Side-chain edits in a minibinder against a DNA repair methyltransferase

The target was methylated-DNA--[protein]-cysteine S-methyltransferase from Pseudomonadota: MILYQFGLSCLALEKVTQAEEMKGKERAMTSAISDPGLPMRGRSVAGSASGGATSKIRFAIRDCSLGKILVAASDKGACFVALGDEPEPLLADLESRFPNARFAKGDADFETLLAEVVRLVEAPASGFDFPLDIQGTAFQRRVWAALQAIPAGATASYAEIAQRIGEPKSVRAVAGAIAANKLAVMIPCHRVLHKDGSLSGFRWGVGRKRAVLEREAGSGGA

The starting design was a 65-residue minibinder: EDDDFDEPDDNIEEFYKVKIKVYKAIRKKYPNDGDFFDFNREHQPLLDGEGLSIKKLEKLLKELQ

The site on the target included a largely polar helix bearing E88, P89, A92, D93, E95, S96 and R97, followed by loop residues P99 and N100. It also took in the small helical residues A175, G176 and A179, and a loop running through H194, G201, R203 and G205. All structures and binding effects were computed, not measured. Each step edited the parent, meaning the best design so far.

In step 1, the L to M variant at position 52 showed reduced predicted binding. Neither it nor the parent could be placed reliably on the target, so no contact explained the cost of this loop edit, which was dropped.

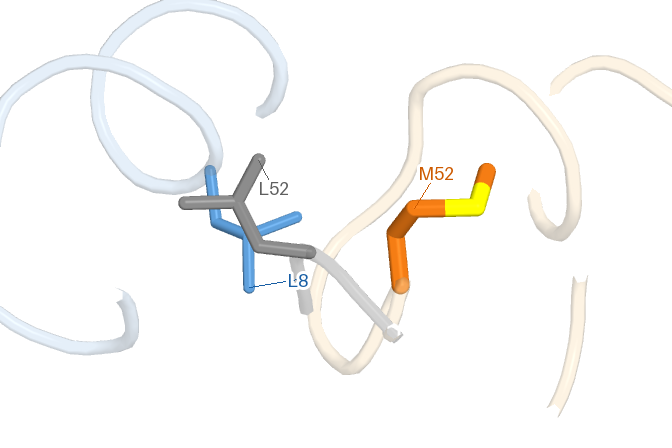
L to M at position 52 is shown with target L8, the old binder laid onto the new pose, with the old side chain gray, the new one orange and the target residue blue. These views use one predicted model apiece and draw its polar contacts as dashes; the description keeps to bonds found in a majority of the models.

In step 2, the binder bearing Y to L at position 16 was predicted to engage the target less tightly than the parent. The first helix lost an aromatic ring and a hydroxyl, but both poses were too uncertain to show why that mattered. The parent was retained.

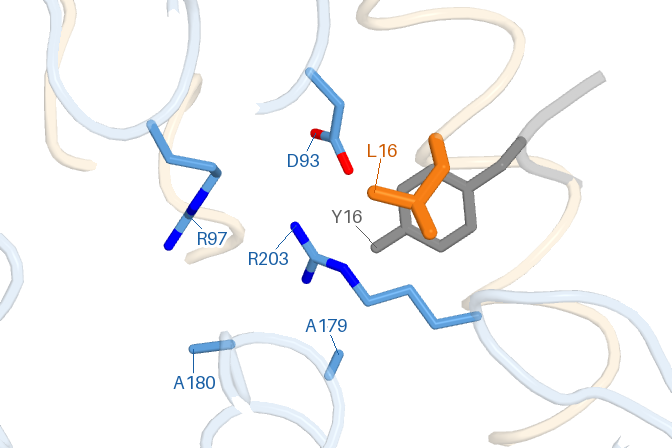
Y to L at position 16 is shown with target D93, R97, A179, A180 and R203.

In step 3, predicted binding with D to Q at position 9 and I to Y at position 20 improved greatly. The binder now had a well-defined pose, with both first-helix residues at the interface. Q9 lay against target Y158 and A175 and formed a backbone-to-backbone hydrogen bond with G201, while Y20 covered target E88, P89 and A92. A longer, neutral amide and a broad ring may have fitted these surfaces better, although their contributions could not be separated. This variant became the parent.

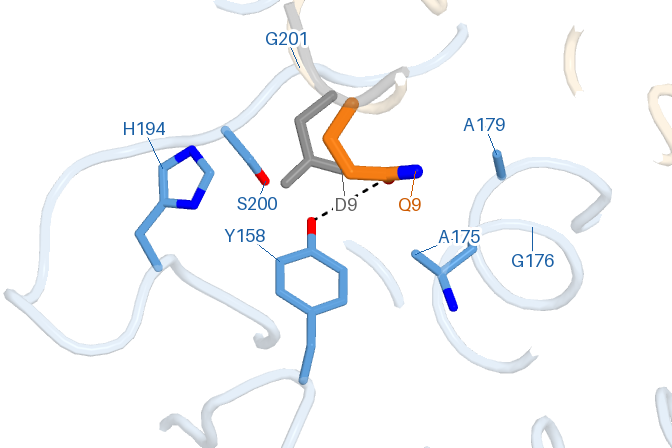
D to Q at position 9 is shown with target Y158, A175, H194 and G201.

In step 4, F to L at position 36, F to K at position 37 and R to K at position 41 rendered the binder far less potent in modelled binding. In the parent's second helix, F36 had met target E95 and P99, F37 had met P99 and N100, and R41 had grazed S50. The variant had no reliable pose and was discarded. Aromatic rings often sit well against proline, so removing two was a plausible cause.

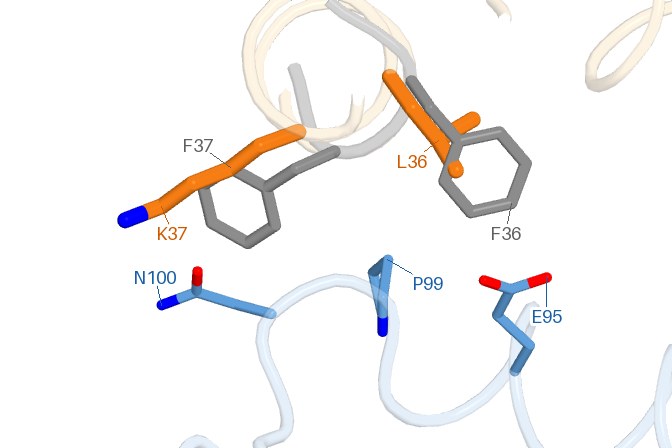
F to L at position 36 and F to K at position 37 are laid onto the earlier pose with target E95, P99 and N100.

In step 5, E to V at position 13, when placed in the parent, shifted predicted binding very unfavorably. E13 had rested against target G205, whereas the variant could not be positioned with confidence. Branched valine may have suited the first helix poorly or fallen short of the target loop. Glutamate stayed.

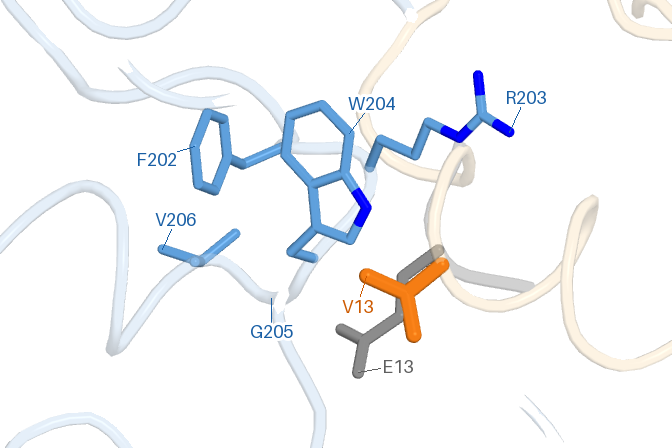
E to V at position 13 is laid onto the earlier pose with target F202 through V206.

In step 6, the variant with D to H at position 3, D to T at position 10 and R to E at position 41 showed greatly reduced predicted binding. Binder D3 had hydrogen-bonded to target S157 and contacted A159 and K195. D10 had only brushed the target's H194 loop, as R41 had brushed S50. No dependable pose remained to assign blame, and all three edits were dropped.

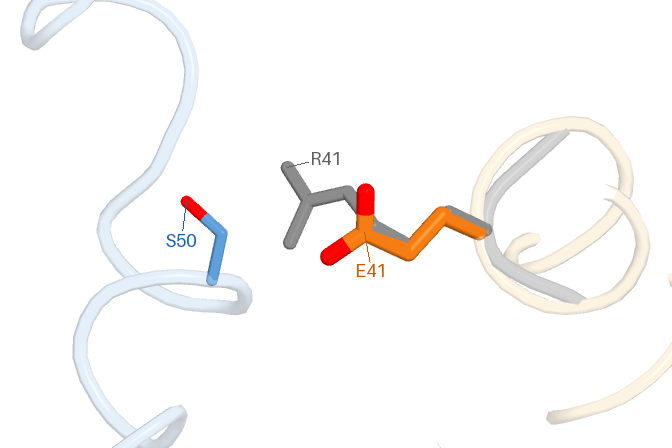
R to E at position 41 is laid onto the earlier pose with target S50.

In step 7, the binder bearing D to F at position 48 was predicted to engage the target far less tightly. D48, in the second helix, had lightly touched target R97, A180 and K182, and with phenylalanine the pose became uncertain. An acid probably suited those two basic neighbors better than a bulky nonpolar ring. Aspartate was kept.

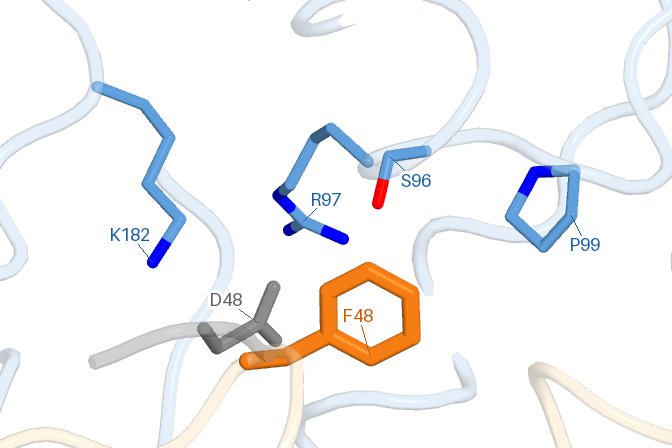
D to F at position 48 is laid onto the earlier pose with target S96, R97, P99 and K182.

In step 8, computed binding with I to Y at position 12, E to M at position 13 and L to F at position 52 worsened. Binder I12 had contacted target A179, G201, F202 and R203, but Y12 kept only A179, and M13 merely skimmed the target loop. Binder F52 added target G176 and A180 to its A179 contact, yet the pose moved and Q9 lost its bond to target G201. The weaker fit along the loop may have outweighed the gains, and the parent stood.

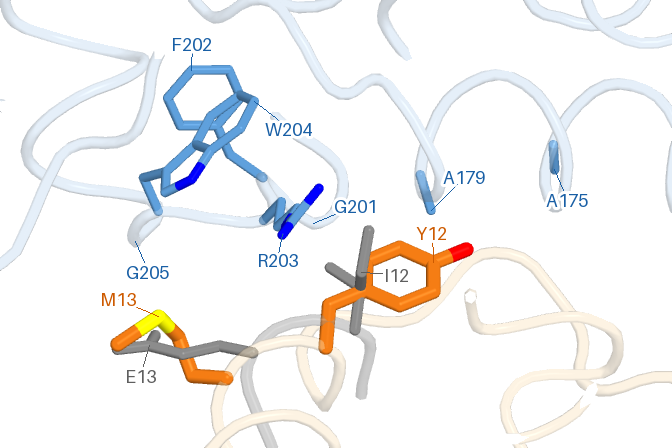
I to Y at position 12 and E to M at position 13 are shown with target A179 and G201 through G205.

In step 9, Y to I at position 16 rendered the binder about as potent as before in predicted binding. Y16 had hydrogen-bonded to target R203 and the backbone of A179, whereas isoleucine kept only the packing against R203. In the shifted pose, new hydrogen bonds from binder E13 to the target V206 backbone and from binder K19 to target S96 may have compensated. The edit was not adopted.

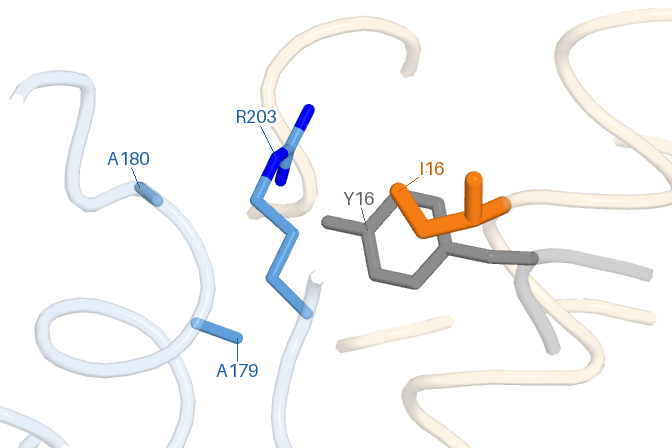
Y to I at position 16 is shown with target A179, A180 and R203.

In step 10, Y to L at position 23, when placed in the parent, shifted predicted binding favorably. Y23, in the first helix, had contacted target A92 and hydrogen-bonded to E95, while leucine settled against A92 and S96. The binder moved, giving up several second-helix contacts as its K19 bonded to target S96 and its R41 reached P99 and N100. The smaller side chain perhaps allowed a better seating on the target helix. The edit was carried forward.

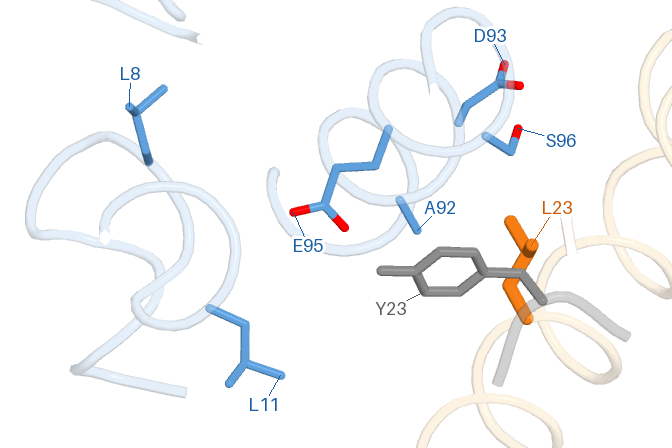
Y to L at position 23 is shown with target A92, D93, E95 and S96.

In step 11, the F to Y variant at position 36 showed improved predicted binding. Either ring made only glancing contact with target E95, so the local contacts did not explain the gain, although the pose shifted and binder N40 came against target S96. This variant became the parent.

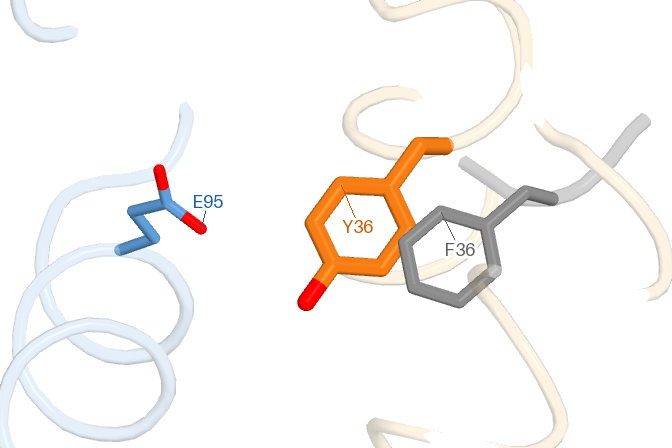
F to Y at position 36 is shown with target E95.

In step 12, the binder bearing P to K at position 8, G to E at position 34 and N to L at position 40 was predicted to engage the target more tightly. N40 had touched target S96, and L40 reached E95 as well. P8 had contacted target A175 and G176, but K8 made no lasting contact, nor did either residue at position 34. The pose moved, and binder E7 lost a salt bridge to target R172. Wider packing by leucine may have helped, as may removing proline and glycine from helices. All three edits were kept.

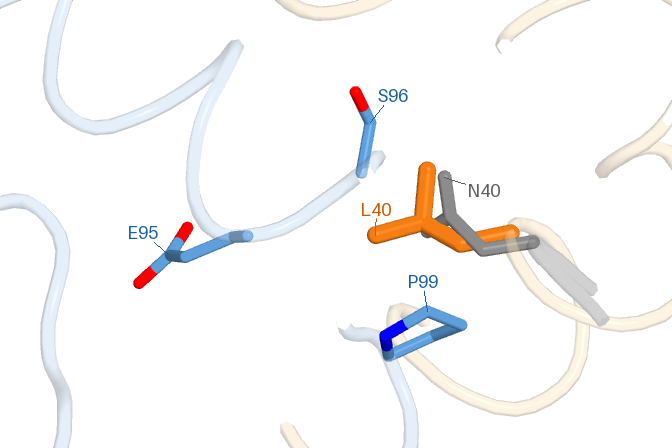
N to L at position 40 is shown with target E95, S96 and P99.

In step 13, predicted binding with Y to V at position 20 and L to Q at position 40 worsened sharply. V20 kept target P89 but lost E88 and A92, and Q40 kept S96 but lost E95. Binder Q44 and D48 also lost their bonds to target R97. Reduced coverage of the target helix was a likely cause, and the pair was rejected.

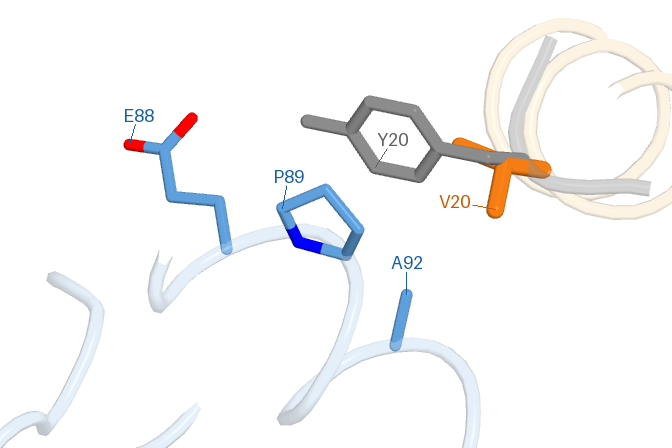
Y to V at position 20 is shown with target E88, P89 and A92.

In step 14, P to Y at position 31 left the binder's predicted potency about the same. Neither loop residue had a persistent target contact. Binder Y36 gained a hydrogen bond to target E95 without evident benefit, and proline stayed.

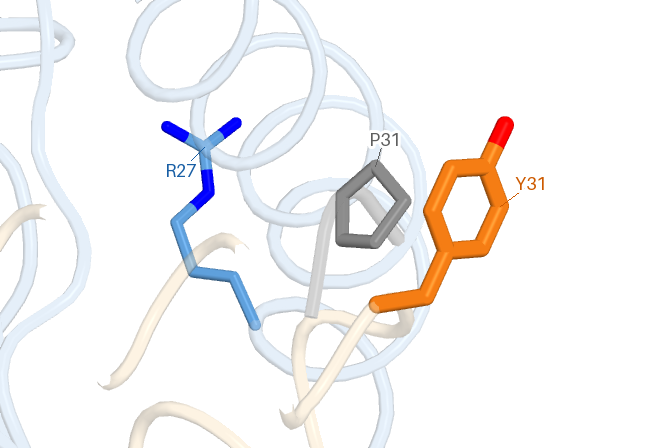
P to Y at position 31 is shown with the target's R27.

In step 15, F to M at position 5 and L to D at position 40, when placed in the parent, shifted computed binding very unfavorably. F5, in the first helix, had spanned target Y158, V171, R172 and A175, but methionine reached only V171 and R172. D40 hydrogen-bonded to target S96 but lost contact with E95, whose like charge may have repelled it. The pose shifted, and either edit could have been responsible. Neither was kept.

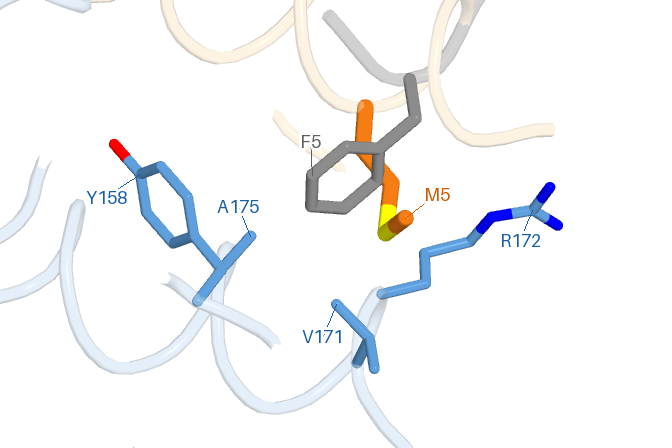
F to M at position 5 is shown with target Y158, V171, R172 and A175.

In step 16, the variant with K to N at position 19 and L to K at position 40 showed greatly reduced predicted binding. K19 had formed a salt bridge with target D93 and a hydrogen bond with S96, and the shorter, neutral asparagine held neither. K40 bonded to the target S96 backbone but lost E95, and binder R41 lost its bonds to target P99 and N100 as the pose moved. One new bond apparently could not offset these losses, and the parent remained.

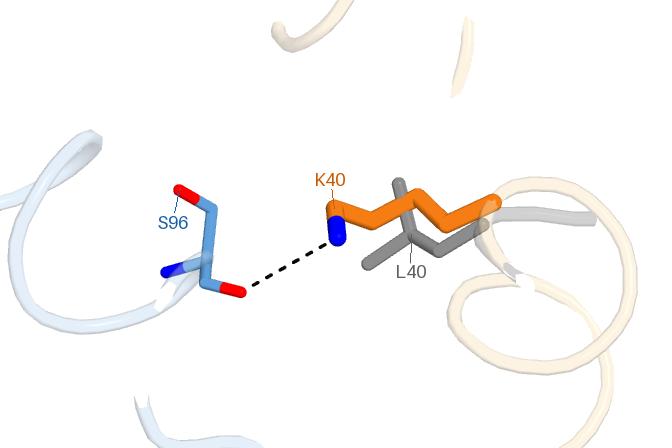
L to K at position 40 is shown with target S96, the old binder laid onto the new pose.

The best design overall came from step 12, with a confidently modelled interface and far better predicted binding than the start. It carried K8, Q9, Y20, L23, E34, Y36 and L40: EDDDFDEKQDNIEEFYKVKYKVLKAIRKKYPNDEDYFDFLREHQPLLDGEGLSIKKLEKLLKELQ

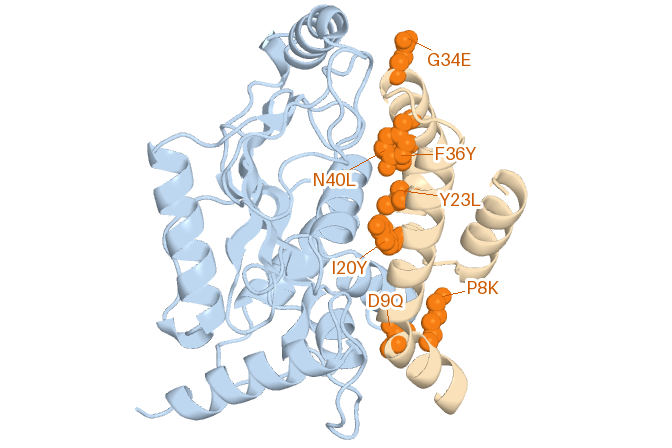
The final complex is shown with the target pale blue, the binder pale orange and the side chains that differ from the start as orange spheres.

The predictions favored a first helix with aromatic rings at positions 5 and 20, covering the target patches around Y158 and P89. Between them, they favored glutamine at 9, isoleucine at 12 and glutamate at 13, facing target A179 and the G201 loop, and lysine at 19 opposite target D93. Position 16 accepted tyrosine or isoleucine against target R203, although leucine fared worse in the starting design. Leucine was preferred to tyrosine at 23.

On the second helix, the predictions favored tyrosine at 36, phenylalanine at 37 and arginine at 41 by target P99, leucine at 40 against target E95 and S96, and aspartate at 48 beside target R97. They argued against valine at 13 and phenylalanine at 48. They also disfavored smaller side chains at 5, 19 and 20 and polar ones at 40, though these lessons, like those for 9, 12, 37 and 41, rested on combined edits and were less certain.